Designing a minibinder against a Fusarium cytochrome b5 domain protein

The target is a cytochrome b5 heme-binding domain-containing protein from the fungus Fusarium, and the sequence used here may be just one domain of it.

Target sequence: MDHVERQMAQQAAQDLSLSSLATPLNLILLSAVLYTAYALLRPSPPPSLPRDAPSTVFRTYTPHTLLPFNGEDDKPVYLAVRGRVFDVTRGRNFYGPGGPYSNFAGRDASRGLACGSFDEDMLTKDLDGPLDKLEGLDGEQMEALQGWEERFLEKYDVVGRLMSVADAEKA

The site has two parts: a largely hydrophobic helix, and a patch of loops and helices rich in aromatic residues and glycine. Against it lies an 81-residue minibinder with three helices.

Starting binder: SRLREKLLAFGDIVQVILRFQRNPSFEGFRRAKKEIQQILMAVDPYLNDGDQRAYANVFRIVMAVLKIQAAEGERRARAAQ

This is the structural model for those sequences.
Amino acid sequence: MDHVERQMAQQAAQDLSLSSLATPLNLILLSAVLYTAYALLRPSPPPSLPRDAPSTVFRTYTPHTLLPFNGEDDKPVYLAVRGRVFDVTRGRNFYGPGGPYSNFAGRDASRGLACGSFDEDMLTKDLDGPLDKLEGLDGEQMEALQGWEERFLEKYDVVGRLMSVADAEKA
Amino acid sequence: SRLREKLLAFGDIVQVILRFQRNPSFEGFRRAKKEIQQILMAVDPYLNDGDQRAYANVFRIVMAVLKIQAAEGERRARAAQ
Repeated sequence: MDHVERQMAQQAAQDLSLSSLATPLNLILLSAVLYTAYALLRPSPPPSLPRDAPSTVFRTYTPHTLLPFNGEDDKPVYLAVRGRVFDVTRGRNFYGPGGPYSNFAGRDASRGLACGSFDEDMLTKDLDGPLDKLEGLDGEQMEALQGWEERFLEKYDVVGRLMSVADAEKA
Repeated sequence: SRLREKLLAFGDIVQVILRFQRNPSFEGFRRAKKEIQQILMAVDPYLNDGDQRAYANVFRIVMAVLKIQAAEGERRARAAQ
């Protein structure tokens, strides 16, 4: 009883140490993981978010004029999906600075959402050129993008449209 | 099924962290960050505002800690040569 239990406790402690629970950093990680588990298990109230009066201004944005809406300096967070510009400011925890999707802030997120990728090559590099035509996406990726478009329309306000500089100048 | 999707995503994130910690490196950190971002993207439609805030806060903490651990792992690998 005594030495078998001690051996098992030592092996468990070594495994946890080896897997990184023995350092102060690993205790922080464990606390964060436990906090997240607790937060997920709490009863969720229905999300009945009363909207403040939405911006009534529907505008045309180019990649340049969209870019400043990145949540820095208390600016709203905008992003574009399939030509619509969404105000995602209430999702600032995810799309604003430091969030897991901050790469999309002020950008056309369409390809990244379709591909499930946050790589820089998912973003339009030439802000003066044509918009990403989303070529090379397969049907499953386009269905994923459509699902995201529907969810964004359900959750966030549309504040404009995205156009290339060339197309915006034709107006 | 909202809870089920949230718990599955949570388990997937834990597995990414554990896999990273077997051999911490900067490349492993970049991969883990990308994998966690993808998991969060897939679960996001099921999250309320409180869940989203909790995951965002934990993401920041996890990224900061894993980045430090990656630097320590790189240092240990060089010292073992």

Binder helices 1 and 3 cover the hydrophobic target helix from Leu25 to Leu41. Binder helices 2 and 3 meet the patch, which includes target Phe94, Pro100, Tyr101, Phe118 and Trp148, along with the charged Arg90, Asp119, Arg151 and Lys155.

All structures and changes in binding here come from prediction, not measurement. In each round, a script makes one or two substitutions in the best design so far, called the parent.

1. F10L+F59S outperforms the starting design in silico and becomes the parent. In binder helix 1, Leu10 keeps the contacts of Phe10 with target Val33, Thr36 and Ala37 but no longer reaches target Leu40, which binder Leu7 picks up. In helix 3, binder Phe59 lies against target Gly99 and Pro100, whereas serine only grazes the proline. A pair reports only its net effect, so one substitution could be hiding the cost of the other.

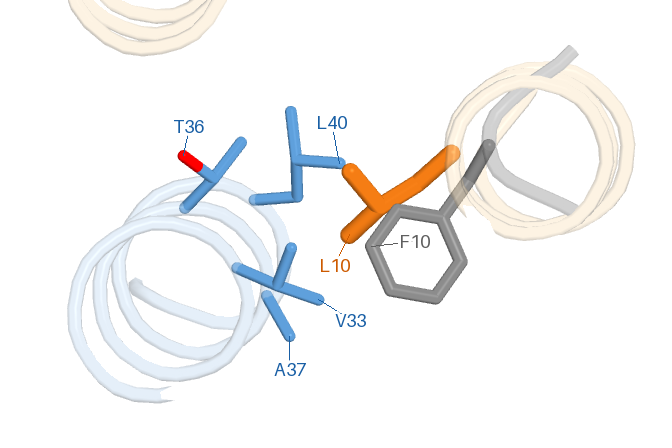
F10L, with the old side chain in gray, the new one in orange, and target Val33, Thr36, Ala37 and Leu40 in blue. Throughout, dashed lines are the polar contacts of just the one model drawn; some don't hold up in repeat predictions, and the text doesn't count them.

2. S59F outperforms the parent by a wide margin in silico and is carried forward. The restored ring again covers target Gly99 and Pro100, and binder Asp44 gains a hydrogen bond to target Tyr101. Glycine and proline offer a surface on which an aromatic ring can rest, and serine is probably too small to use it. The design now differs from the start only by F10L, so that substitution is favorable in its own right.

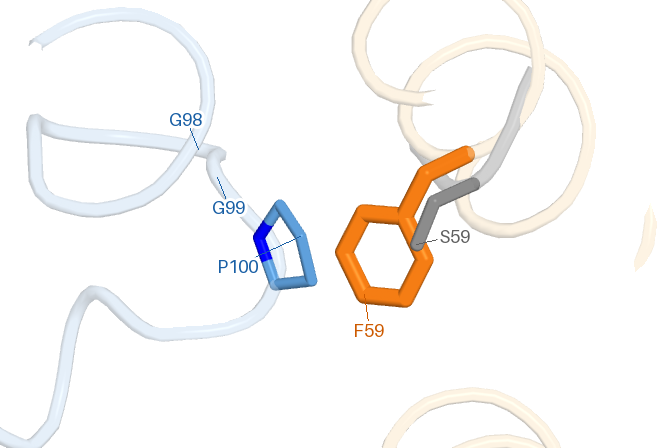
S59F beside target Gly98, Gly99 and Pro100.

3. With Y55F, the design again outperforms its parent in silico and replaces it. Tyr55, in binder helix 3, bridges the two parts of the site, touching target Thr36, Leu40 and Phe94. Phenylalanine retains Leu40 and Phe94 in this model. No new contact explains the gain, but a hydroxyl is costly to bury without a partner, so removing it may suit these nonpolar neighbors.

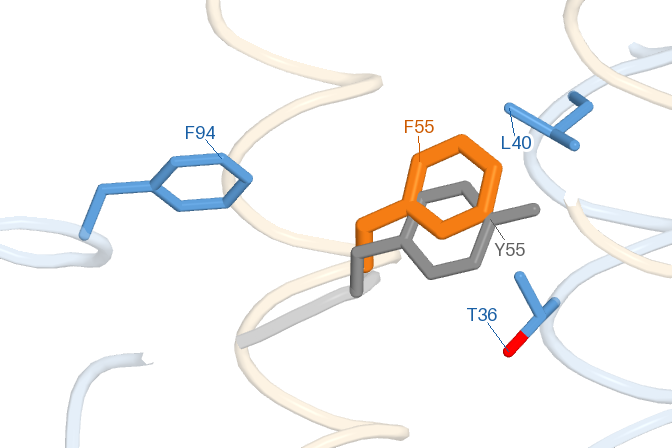
Y55F among target Thr36, Leu40 and Phe94.

4. L7F+D49Q performs about as well as the parent in silico and is not kept. In binder helix 1, Leu7 only brushes target Leu40 and Leu41, while phenylalanine settles against both and against Ala37. In binder helix 3, Asp49 has a marginal contact with target Lys155, and glutamine has equally faint ones with target Ser48 and Arg90. Added hydrophobic contact does not automatically improve a design.

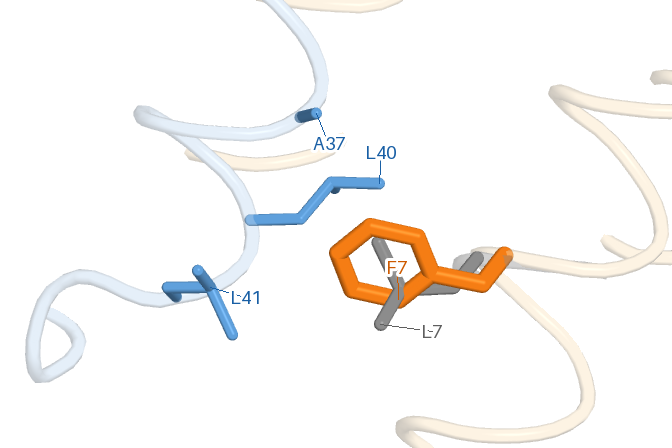
L7F next to target Ala37, Leu40 and Leu41.

5. L10S+Q69I underperforms badly in silico, so the parent stays. Serine at binder position 10 finds no stable contact where leucine meets target Val33, Thr36 and Ala37. In binder helix 3, Ile69 trades the hydrogen bond of Gln69 to target Asn26 for contact with target Leu25. The whole binder shifts, and its Leu47 and Phe55 leave target Phe94. Both substitutions plausibly remove an anchor on the target helix, but their shares of the damage cannot be separated.

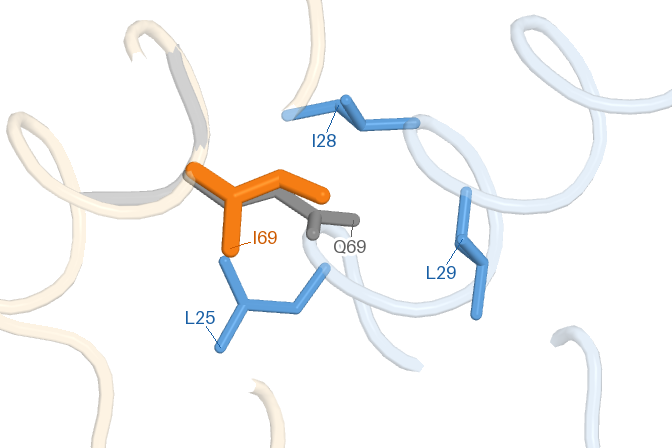
Q69I near target Leu25, Ile28 and Leu29, with the old binder laid onto the new pose.

6. L66V comes out level with the parent in silico and is set aside. Leu66, in binder helix 3, touches target Leu29, and the shorter valine makes no lasting contact. The loss may be tolerated because binder Val62 and Val65 also lie against that leucine.

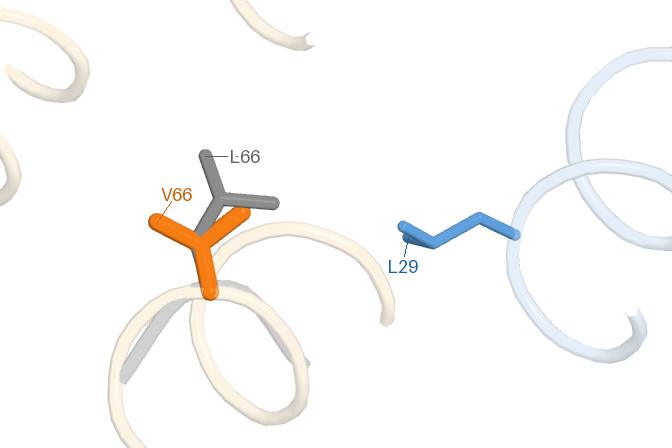
L66V opposite target Leu29.

7. The K6I variant underperforms the parent by a large margin in silico and is dropped. At this position in binder helix 1, both lysine and isoleucine rest on target Leu40, so the local contact does not explain the result. Elsewhere some contacts form, while binder Leu3 loses target Leu40, binder Leu10 loses target Thr36, and binder Asp44 loses its hydrogen bond to target Tyr101. The branched side chain may alter how the binder sits.

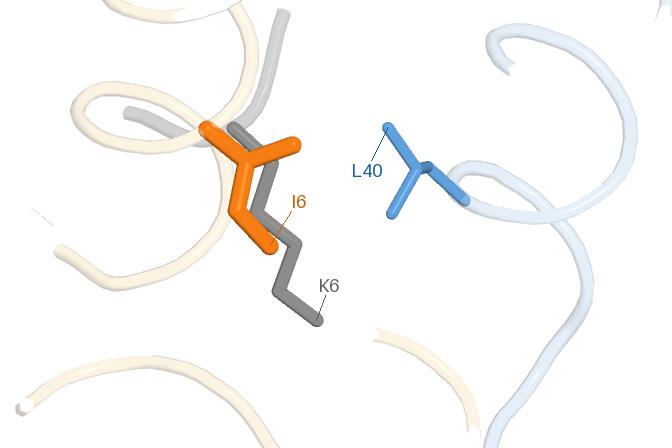
K6I alongside target Leu40.

8. D44R strongly underperforms in silico, leaving the parent in place. Asp44, in binder helix 2, hydrogen-bonds to target Tyr101 and lies against that ring and Trp148. Arginine keeps the tryptophan contact, reaches target Phe94 and bonds to target Tyr156 instead of Tyr101. It also brings a positive charge close to target Lys155. The repulsion and the lost bond probably outweigh the new contacts.

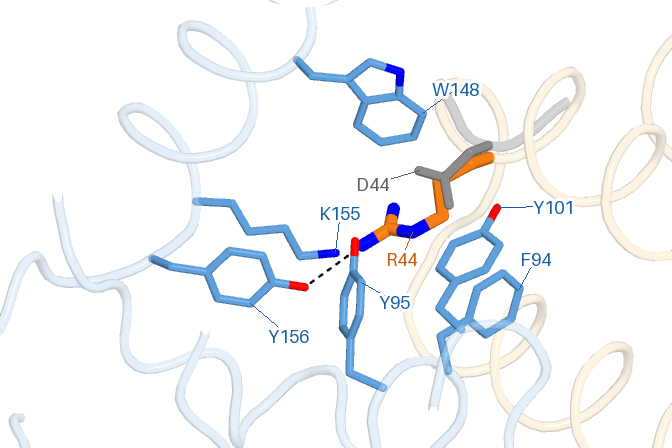
D44R with target Phe94, Tyr101, Trp148, Lys155 and Tyr156.

9. A56Q underperforms the parent heavily in silico and is discarded. Ala56, in binder helix 3, fits against target Asn93 and Phe94. Glutamine bonds to the backbone of Asn93 but loses Phe94, and binder Arg60 gives up its own bond to that backbone. The bond from binder Asp44 to target Tyr101 also disappears. A likely reading is that the helix approaches too closely here to accommodate a long side chain.

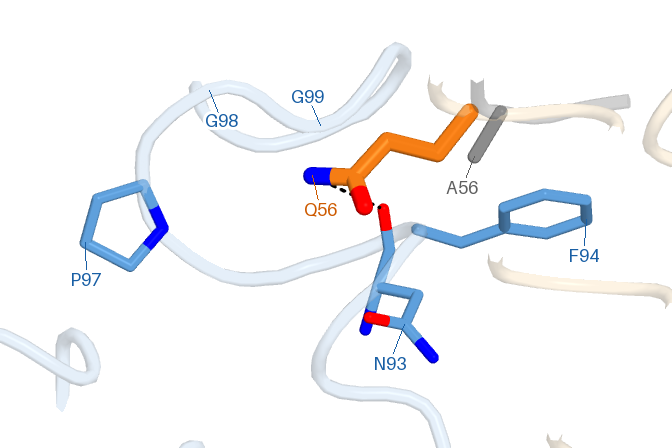
A56Q facing target Asn93, Phe94 and Pro97 to Gly99.

10. A56T also underperforms by a wide margin in silico, and alanine stays. Threonine makes only glancing contact with target Asn93, Phe94 and Pro100, in place of alanine's close fit to the first two. Binder Asp44 and Arg60 lose the same hydrogen bonds as in the previous round. Two differently shaped side chains causing similar disruption suggests that even modest extra bulk is too much, although both also add polarity.

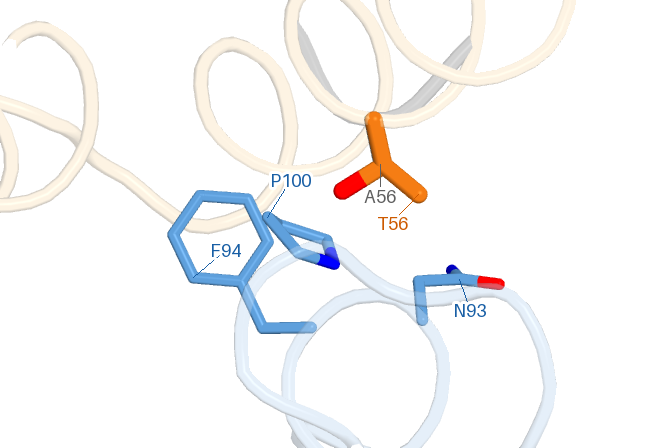
A56T near target Asn93, Phe94 and Pro100.

11. F59Y roughly matches the parent in silico and is not adopted. Either ring at binder position 59 covers target Gly99 and Pro100. Taken with the serine comparison in round 2, this suggests that the ring is what matters, and that a hydroxyl is tolerated here more readily than at binder position 55.

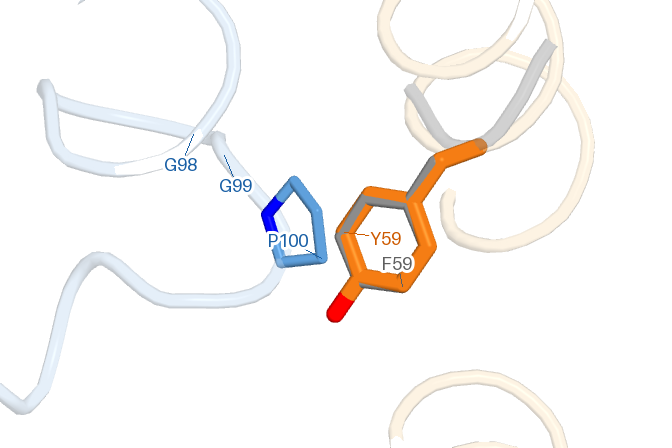
F59Y beside target Gly98, Gly99 and Pro100.

12. Q37L makes no appreciable difference in silico, so the parent is retained. Gln37, in binder helix 2, lies against target Pro100 and Phe118 and hydrogen-bonds to the proline's backbone. Leucine preserves the packing without the bond. Either that bond contributes little, or a more hydrophobic side chain makes up for it.

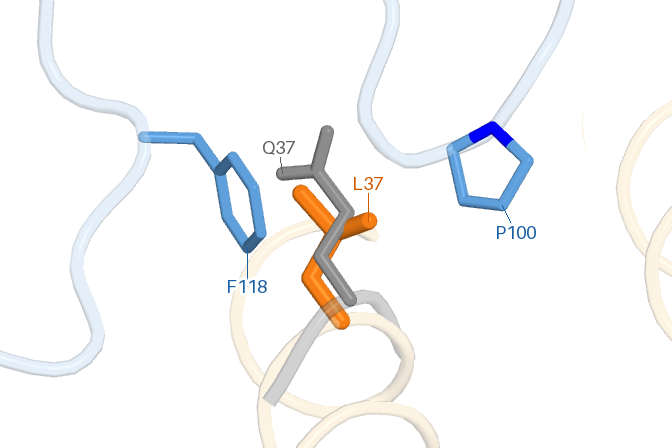
Q37L with target Pro100 and Phe118.

13. F55Y+Q69F underperforms in silico and is not carried forward. Binder Tyr55 touches target Thr36 as well as Leu40 and Phe94, while binder Val58 loses Thr36. Binder Phe69 meets target Ala22 and Leu25 at the price of the hydrogen bond to target Asn26. Because F55Y reverses the gain of round 3, it could account for the decline by itself, and the effect of Q69F remains uncertain.

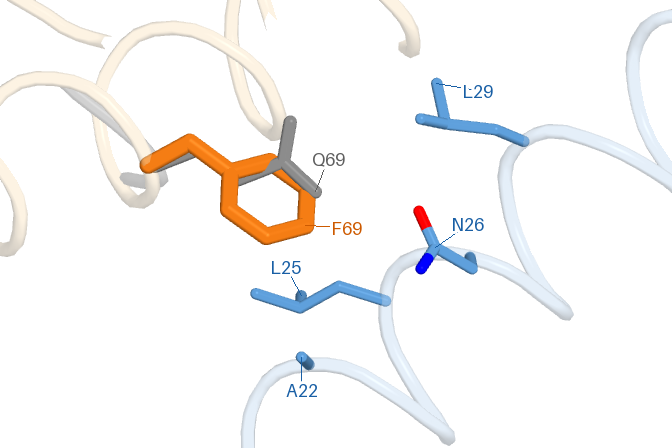
Q69F near target Ala22, Leu25, Asn26 and Leu29.

14. L3K is on a par with the parent in silico, and leucine is kept. Early in binder helix 1, Leu3 touches target Leu40 and Leu41. Lysine instead hydrogen-bonds to the backbone of Leu41, and binder Leu7 gains contact with that same residue. This edge of the interface seems to accept either chemistry.

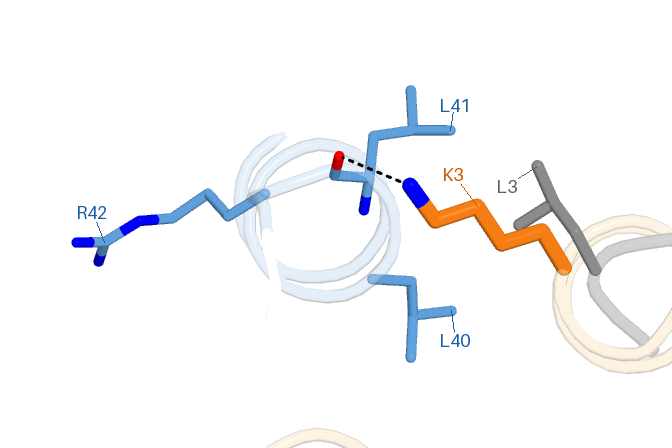
L3K next to target Leu40, Leu41 and Arg42.

15. A56G+I61T outperforms the parent in silico and takes its place. Both positions lie in binder helix 3. Glycine only skims target Asn93 and Phe94, where alanine rests against them, and threonine keeps isoleucine's contact with target Ala32. Binder Arg60 now leans on target Asn93, binder Asp49 forms a salt bridge with target Arg90, and binder Gln38 bonds to the backbone of target Gly116. Glycine may let the helix settle closer, which would fit rounds 9 and 10, but neither substitution is tested alone.

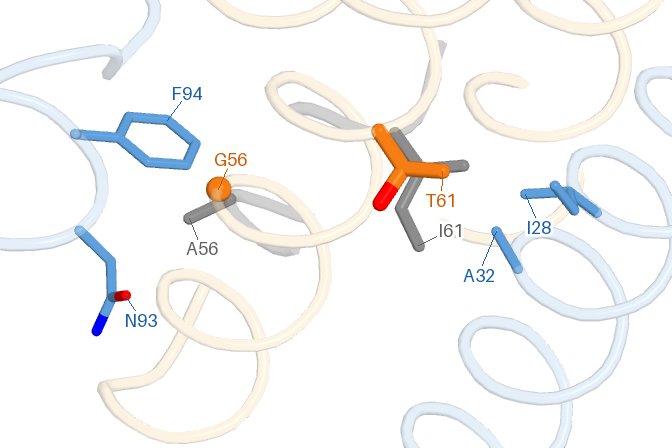
A56G+I61T with target Ile28, Ala32, Asn93 and Phe94.

16. F55E+R60Q underperforms sharply in silico, and the parent stands. In this parent, binder Phe55 touches target Thr36, Leu40 and Phe94, of which glutamate keeps only Phe94. Binder Arg60 bonds to the backbones of target Asn93 and Pro97, whereas glutamine bonds only to Asn93. Placing a charge among hydrophobic residues and losing a backbone bond could each be costly, and the pair does not tell us which matters more.

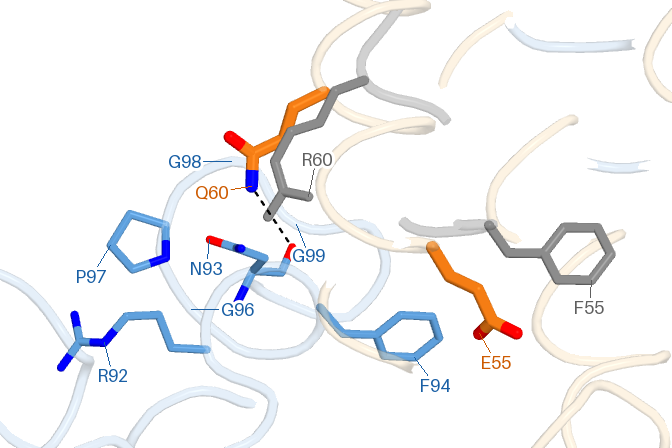
F55E+R60Q near target Asn93, Phe94, Pro97 and Gly98.

The best design is the one from round 15. It carries F10L+Y55F+A56G+I61T and far outperforms the start in silico. Its interface is predicted with confidence, though whether it really binds is unknown.

Final binder: SRLREKLLALGDIVQVILRFQRNPSFEGFRRAKKEIQQILMAVDPYLNDGDQRAFGNVFRTVMAVLKIQAAEGERRARAAQ

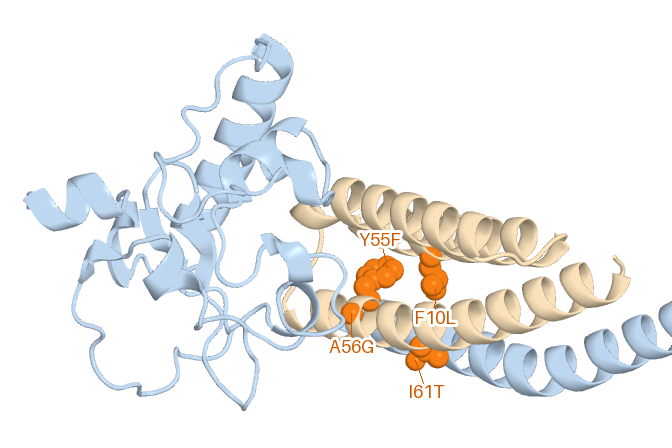
The final complex, with the target in pale blue, the binder in pale orange, and side chains that differ from the start as orange spheres.

What does this target want from a binder? Along its hydrophobic helix, the predictions favor nonpolar side chains of suitable size: leucine over phenylalanine at binder position 10, and phenylalanine over tyrosine at position 55, between target Leu40 and Phe94. They also favor lysine over isoleucine at binder position 6, for unclear reasons.

At the aromatic patch, they favor a ring at binder position 59 over target Gly99 and Pro100, and a very small residue at position 56, either alanine or glycine, the latter tested only with binder Thr61. They favor aspartate over arginine at binder position 44, whose hydrogen bond to target Tyr101 vanishes in several of the poorest variants. Binder Arg60 and Gln69 seem worth keeping for their hydrogen bonds, although that evidence comes only from paired substitutions.

Binder positions 3, 37 and 66 tolerate the substitutions tried, as do 7 and 49 when changed together. The predictions argue against added bulk at binder position 56, a positive charge beside target Lys155 and, less certainly, polar replacements for binder Leu10 and Phe55.